User: The target is a DUF721 domain-containing protein from the Parcubacteria group.

Target sequence: MDGIGKYLKRFKTLSNPQKTVAEELNAVLKEKGIPEVKLSFRDGVVYLKTHSVIKSEILLNQENILLSLNSRLEKRDIRVTRIV

Starting nanobody, numbered sequentially: QVQLQESGGGLVQAGGSLRLSCAASGSISSFNRMGWYRQAPGKQRELVAHSWLGGITSYADSVKGRFTISRDNAKNTVYLQMNSLKPEDTAVYYCNARKIVGSLTALDYWGQGTQVTVSS

Predicted structure:
């Protein structure tokens, strides 16, 4: 009984970091009036997959976007160091 | 220096339509983003719609499905078609243009605004 309960808690804490980062980044972008983007996430770095004009807007505001994003990710044991 | 002039505002009954225009003194294709913002008395200015270079558009949730932003590059004009207007759409509407210079600098240009009043 104890092992099954502990096992289920571990499954609940297993997350898809790429899905989580994408959801939280796009929530921050929506607050800033920036269209939804696709991305990949590897080794703490977000790689944007979007039109160059949207990328330019995000990169212009990267410092503020990272601050908001990492605040949202704090409880998920995920940290983003750069957006490219 | 770029100048932006809004027109097309006025008084309209709820459920009606208006088309706003923003004429630019230079080529609108040189801007990364053009858009419309609005400000009601006692409230902060809020985003209504953006037209991004490359044909991408985005809208505030409160206007999605009712408002459409578009461009006419030949006339250097950006439009906001406003349908199904509600009293809460009453505001001064401002045109904005943004040009990104280099990687870290944005130049923002604003028009003087046009009043839209929606009566019940």
């Amino acid at each position: 009984m104890d092992g099954i309960g502990k096992y289920l808690k571990r499954f609940k804490t297993l997350s898809n970091p790429q899905k989580t980062v994408a959801e939280e980044l796009n929530a921050v972008l929506k607050e800033k009036g920036i269209p939804e983007v696709k991305l990949s996430f590897r080794d703490g770095v977000v790689y944007l997959k979007t039109h160059s004009v949207i990328k330019s807007e995000i990169l212009l505001n990267q410092e503020n976007i990272l601050l908001s994003l990492n605040s949202r990710l704090e409880k998920r044991d995920i940290r983003v160091t750069r957006i490219v | 220096q770029v100048q932006l002039q809004e027109s097309g505002g006025g008084l309209v009954q709820a459920g009606g339509s208006l088309r706003l225009s923003c004429a630019a003194s230079g080529s609108i294709s040189s801007f990364n983003r053009m858009g419309w913002y609005r400000q009601a008395p006692g409230k902060q200015r809020e985003l209504v719609a953006h037209s991004w270079l490359g044909g991408i558009t985005s809208y505030a949730d409160s206007v999605k499905g009712r408002f459409t932003i578009s461009r006419d590059n030949a006339k250097n004009t950006v439009y906001l078609q406003m349908n199904s207007l509600k009293p809460e759409d009453t505001a001064v509407y401002y045109c904005n243009a943004r040009k990104i210079v280099g990687s870290l600098t944005a130049l923002d240009y604003w028009g003087q605004g046009t009043q839209v009043t929606v009566s019940s």

All structures and outcomes here are predictions, with no measurements behind them.

The first candidate makes two nanobody substitutions, N32Y and R98Y. N32 rests against target V53, and R98 forms a salt bridge with target E57. Is predicted binding tighter, looser or the same?

Model: Much looser, with no reliable pose to inspect. Losing the charge pair or crowding in two aromatic rings could be responsible.

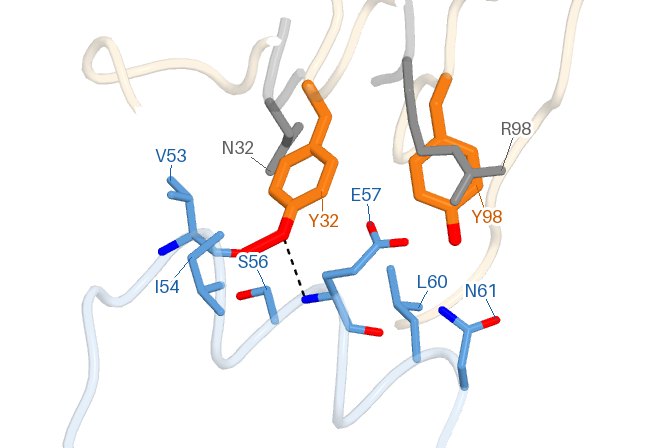
N32Y and R98Y near target V53 and E57, with old side chains gray, new ones orange and target residues blue. Here and below, any dashes link polar atoms that lie close in one sampled model; only those that persist from model to model count as bonds in the text.

User: In CDR3, G102 has no stable contact and S103 grazes target L60. Is G102S with S103G a downgrade?

Model: No, a lateral move in predicted binding. S102 finds no partner and G103 only skims target L59 and L60, so both seem peripheral.

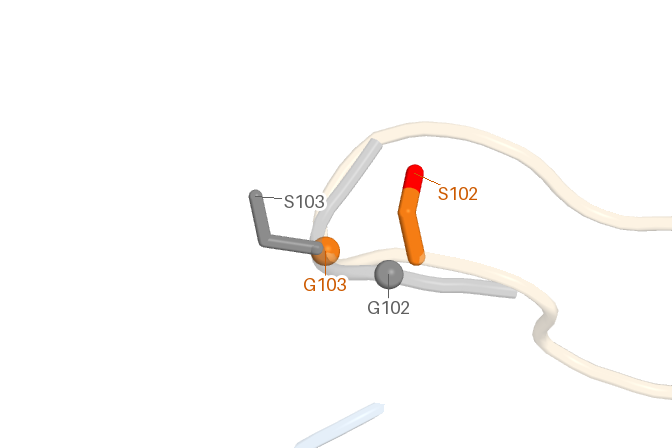
S103G and G102S, with no target residue near enough to draw.

User: What's the verdict on S58W with T105S? S58, in CDR2, hydrogen-bonds to the backbone of target G33 and touches P35. T105 grazes target L60.

Model: Favourable: predicted binding improves, making this the incumbent. W58 lies against target K30, G33 and I34, while S105 still only brushes L60. The broad ring probably offers more than the lost hydrogen bond, though the substitutions aren't separated.

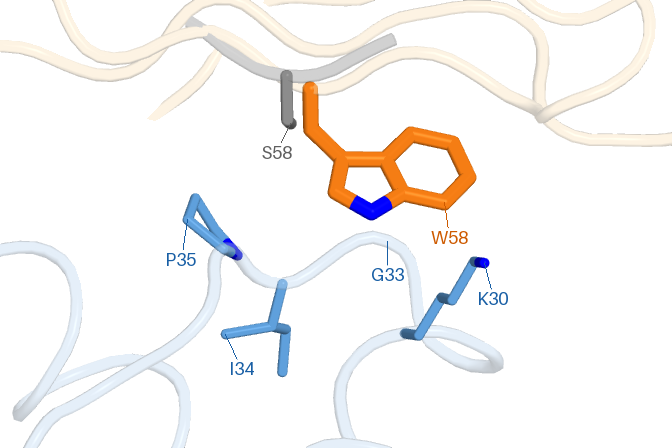
S58W beside target K30, G33, I34 and P35.

User: What would you expect from N32A with I100H? N32 touches target V53, and I100 sits against target S56 and E57.

Model: Probably stronger binding, and both are carried forward. A32 hardly reaches target V53, but H100 contacts V53, S56, E57 and L60 and hydrogen-bonds to E57. A polar ring plausibly suits this partly greasy, partly charged helix.

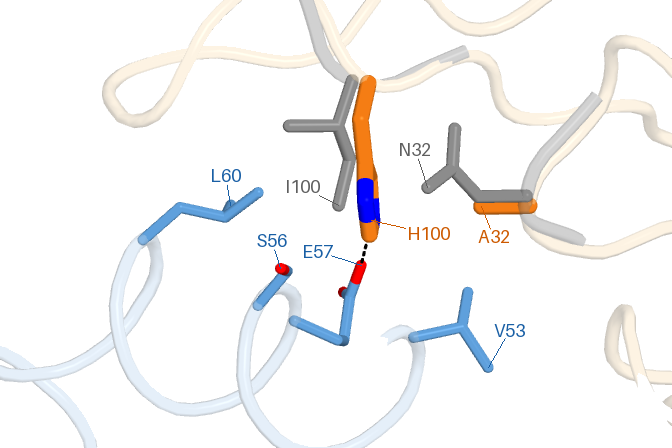
I100H and N32A with target V53, S56, E57 and L60.

User: Good or bad for binding: L53F with R98G? Nanobody L53 touches target V53, and R98 lies against target E57 in a salt bridge.

Model: Very bad, as modelled. F53 keeps the contact with target V53, whereas G98 has no lasting partner. The missing salt bridge is the likelier cause.

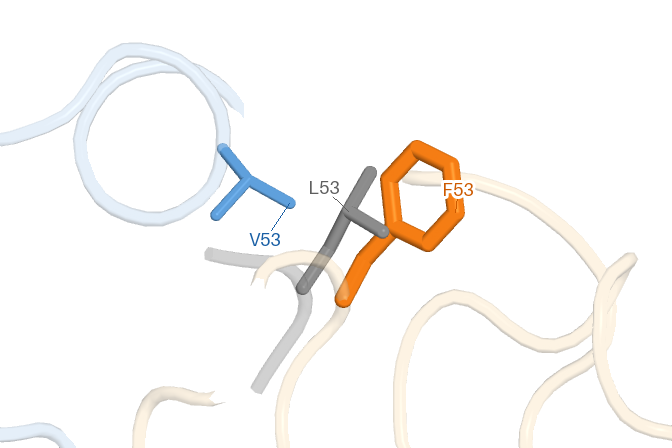
L53F next to target V53.

User: Nanobody A32 and L104 just brush target V53 and L60, respectively. Does A32N with L104T bind tighter, looser or the same?

Model: About the same in the prediction, so the incumbent stays. N32 regains target V53 as nanobody L53 loses it, and T104 remains marginal. This suggests that I100H supplied the earlier gain.

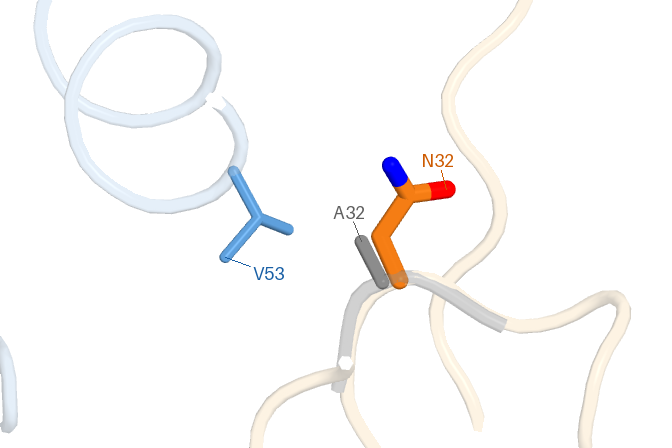
A32N next to target V53.

User: Nanobody R33 now only grazes target E57, while W52 covers target I34, P35, I54 and E57. Would R33S with W52Y be a downgrade?

Model: Yes, a large predicted downgrade. S33 loses touch, and Y52 gives up target I34 but hydrogen-bonds to the G33 backbone. Removing a positive charge near target E57 may hurt, as may the new hydroxyl.

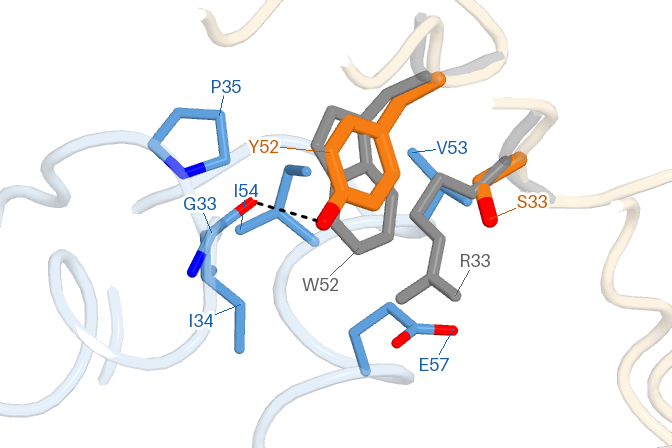
W52Y and R33S with target G33, I34, P35, I54 and E57.

User: What's the verdict on W58S with L104G? W58 rests on target K30 and G33, and L104 skims target L60.

Model: Unfavourable, with weaker predicted binding. S58 scarcely reaches target G33, nanobody W52 loses target I34, and G104 stays marginal. Losing the ring's coverage of the loop is the probable cost.

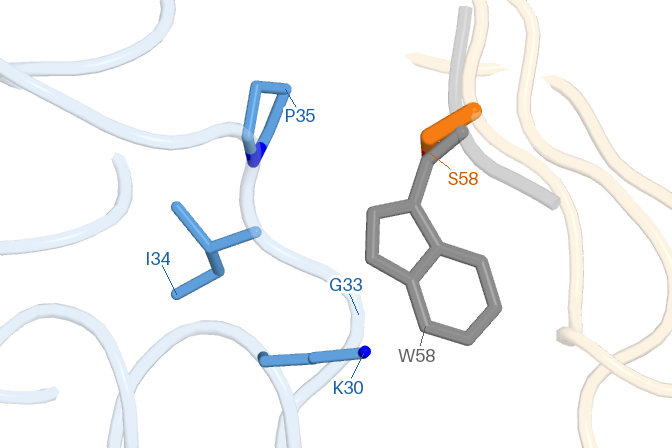
W58S beside target K30, G33, I34 and P35.

User: What should H50F with R98G do? Nanobody H50 touches target G33 and hydrogen-bonds to its backbone, and R98 pairs with target E57.

Model: Probably weaken binding. F50 cannot hydrogen-bond and only grazes target G33, while G98 abandons the salt bridge. Nanobody W52 picks up a bond to that backbone, apparently too little to compensate.

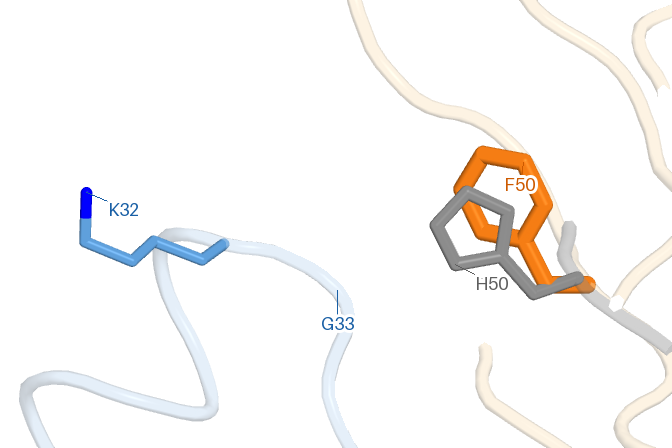
H50F near target K32 and G33.

User: Good or bad: A32L with H100R? A32 brushes target V53. H100 contacts target V53, S56, E57 and L60, with a hydrogen bond to E57.

Model: Bad for predicted binding. L32 gains contact with target V53 and E57, but R100 makes just a hydrogen bond to S56. The ring's fit seems to matter more here than added positive charge.

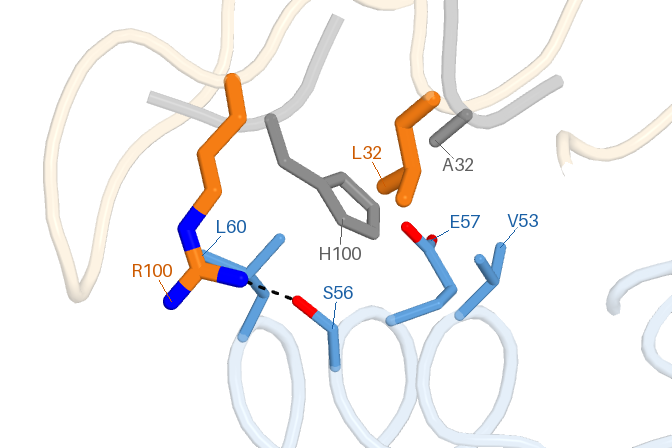
H100R and A32L with target V53, S56, E57 and L60.

User: Tighter, looser or the same for H50I with I56M? H50 bonds to the backbone of target G33, and I56 sits on target P35 and H51.

Model: Looser, by prediction. I50 touches target G33 without a hydrogen bond, and M56 trades target P35 for I54. Either loss could matter, even though nanobody W52 and W58 gain bonds to the target backbone.

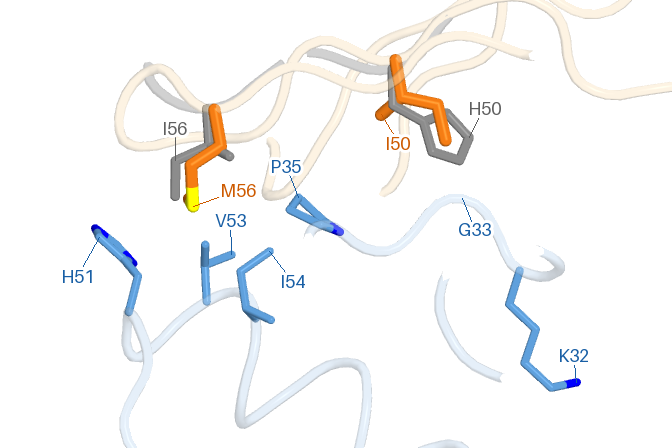
I56M and H50I with target G33, P35, H51 and I54.

User: Is W58D with S103W a downgrade? W58 lies on target K30 and G33, and S103 grazes target L60.

Model: Yes, a steep one in the model. D58 only skims target G33, I34 and P35, while W103 reaches target L59. A small, charged side chain probably covers this loop poorly, although W103 may share the blame.

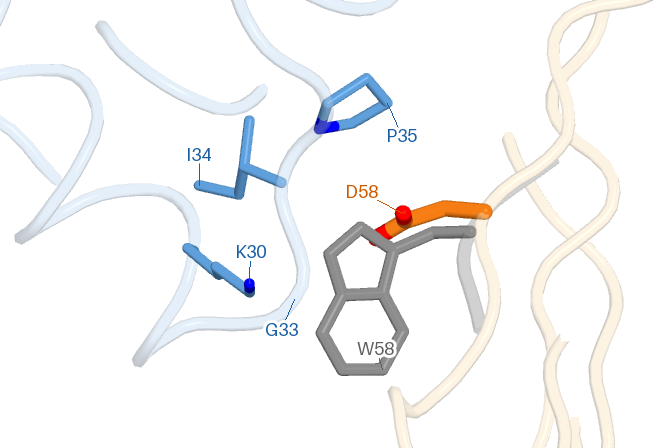
W58D beside target K30, G33, I34 and P35.

User: What's the verdict on A32N with W58Y? A32 hardly touches target V53, and W58 contacts target K30 and G33.

Model: Unfavourable: computed binding weakens. N32 stays marginal, and Y58 touches target G33 and P35 and hydrogen-bonds to the K30 backbone. Nanobody H100 also loses target L60. Since A32N looked harmless earlier, the smaller ring is the likelier cause.

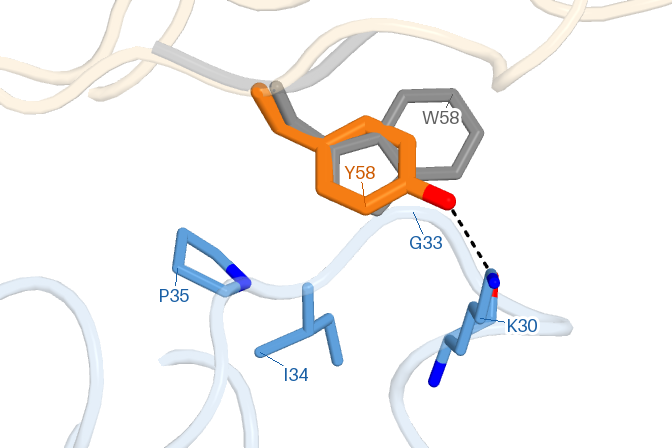
W58Y beside target K30, G33, I34 and P35.

User: What would you expect from H50R with W52F? H50 bonds to the backbone of target G33, and W52 spans target I34, P35, I54 and E57.

Model: Probably stronger binding, and this becomes the incumbent. R50 hydrogen-bonds to the backbones of both target K32 and G33. F52 retains target P35, I54 and E57, while nanobody W58 shifts from K30 toward P35. Arginine's reach and multiple donors plausibly suit the exposed backbone, but F52 may contribute too.

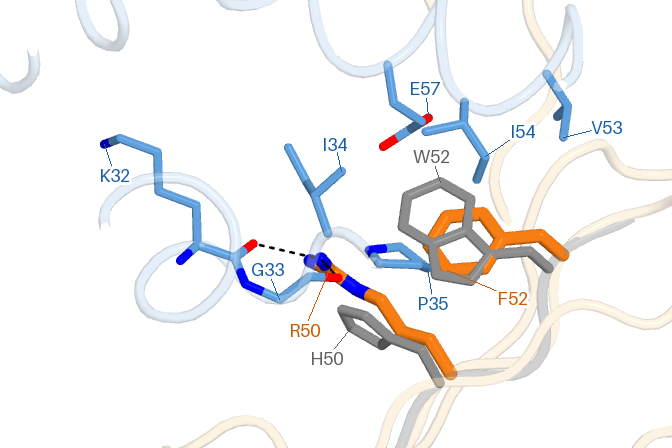
W52F and H50R with target K32, G33, P35, I54 and E57.

User: W58 now covers target G33, I34 and P35, and L104 still grazes target L60. Is W58S with L104G good or bad on this incumbent?

Model: Very bad for predicted binding. S58 hydrogen-bonds to the backbone of target G33 and touches P35, while G104 remains peripheral. One hydrogen bond apparently cannot replace the tryptophan's broad surface.

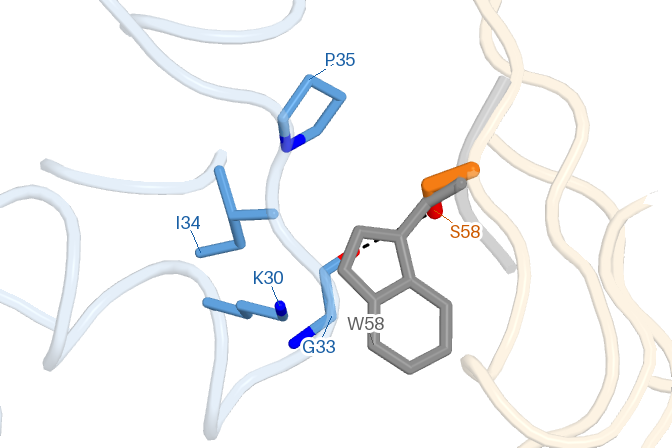
W58S with target K30, G33, I34 and P35.

User: R50 bonds to the backbone of target K32 and G33, and S103 skims target L60. Tighter, looser or the same with R50Y and S103W?

Model: Far looser, as computed. Y50 rests on target G33 with neither hydrogen bond, and W103 finds no stable partner. The lost bonds are a likely cause, though W103 appears in both this setback and an earlier one.

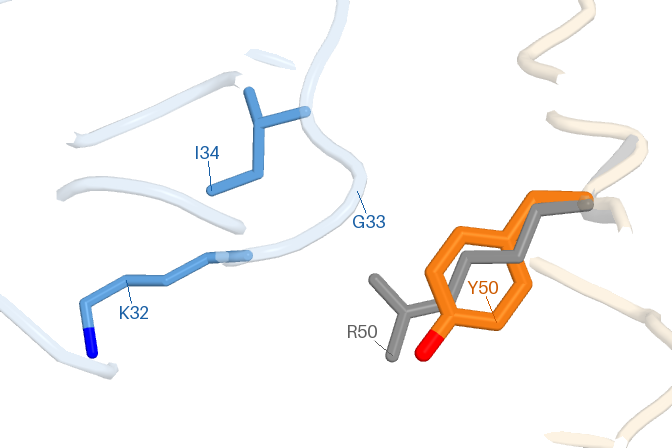
R50Y near target K32, G33 and I34.

User: Nanobody L53 lightly touches target H51 and V53, and L104 grazes target L60. Is L53M with L104R a downgrade?

Model: No, essentially a lateral move in predicted binding, and the incumbent stands. M53 settles against target V53, while R104 hardly reaches L60. Both positions seem to lie at the tolerant rim of the interface.

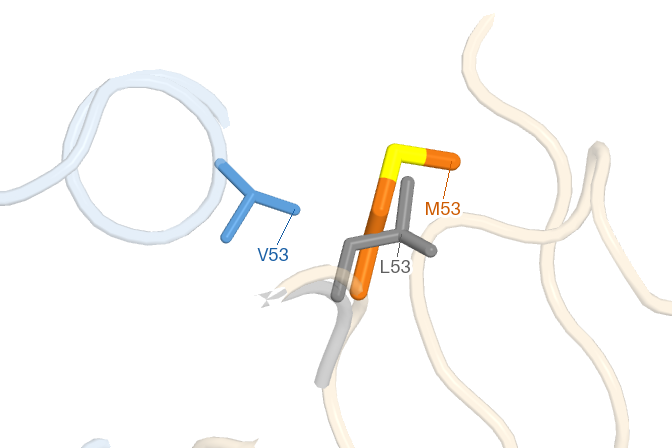
L53M next to target V53.

User: Which design comes out best, and what does this target want?

Model: The best carries N32A, H50R, W52F, S58W, I100H and T105S. It is predicted to bind far better than the start, with a confidently modelled interface.

Its sequence: QVQLQESGGGLVQAGGSLRLSCAASGSISSFARMGWYRQAPGKQRELVARSFLGGITWYADSVKGRFTISRDNAKNTVYLQMNSLKPEDTAVYYCNARKHVGSLSALDYWGQGTQVTVSS

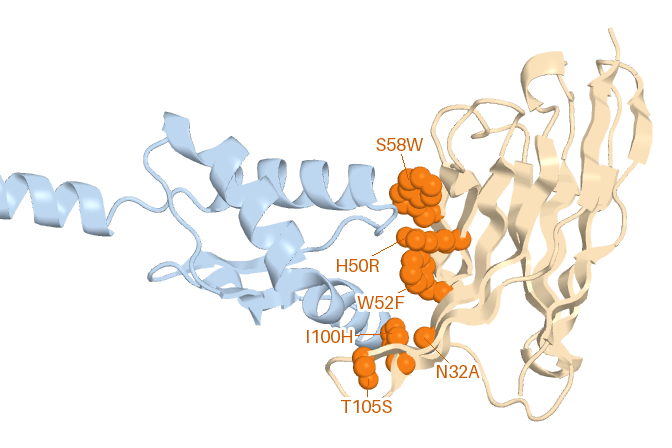
The final complex, with the target pale blue, the nanobody pale orange and side chains differing from the start as orange spheres.

The predictions favor gripping two patches. At the target's K32 to P35 stretch, they prefer arginine at nanobody position 50 to bond with the backbone and tryptophan at 58 to cover the loop. Nanobody F52 and I56 provide hydrophobic contact between target P35 and I54, and framework D61 pairs with target K30.

On the target helix, they favor nanobody R33 and R98 as salt-bridge partners for E57, with histidine at 100 bonding to E57 and lying against S56 and L60.

Nanobody positions 53 and 102 to 104 tolerate some changes without a predicted gain. The predictions argue against removing the arginines near target E57, shrinking nanobody W58, replacing H100 with arginine, or putting a hydrophobic or tyrosine side chain at 50. Because every substitution comes paired with another, these single-position preferences remain inferences.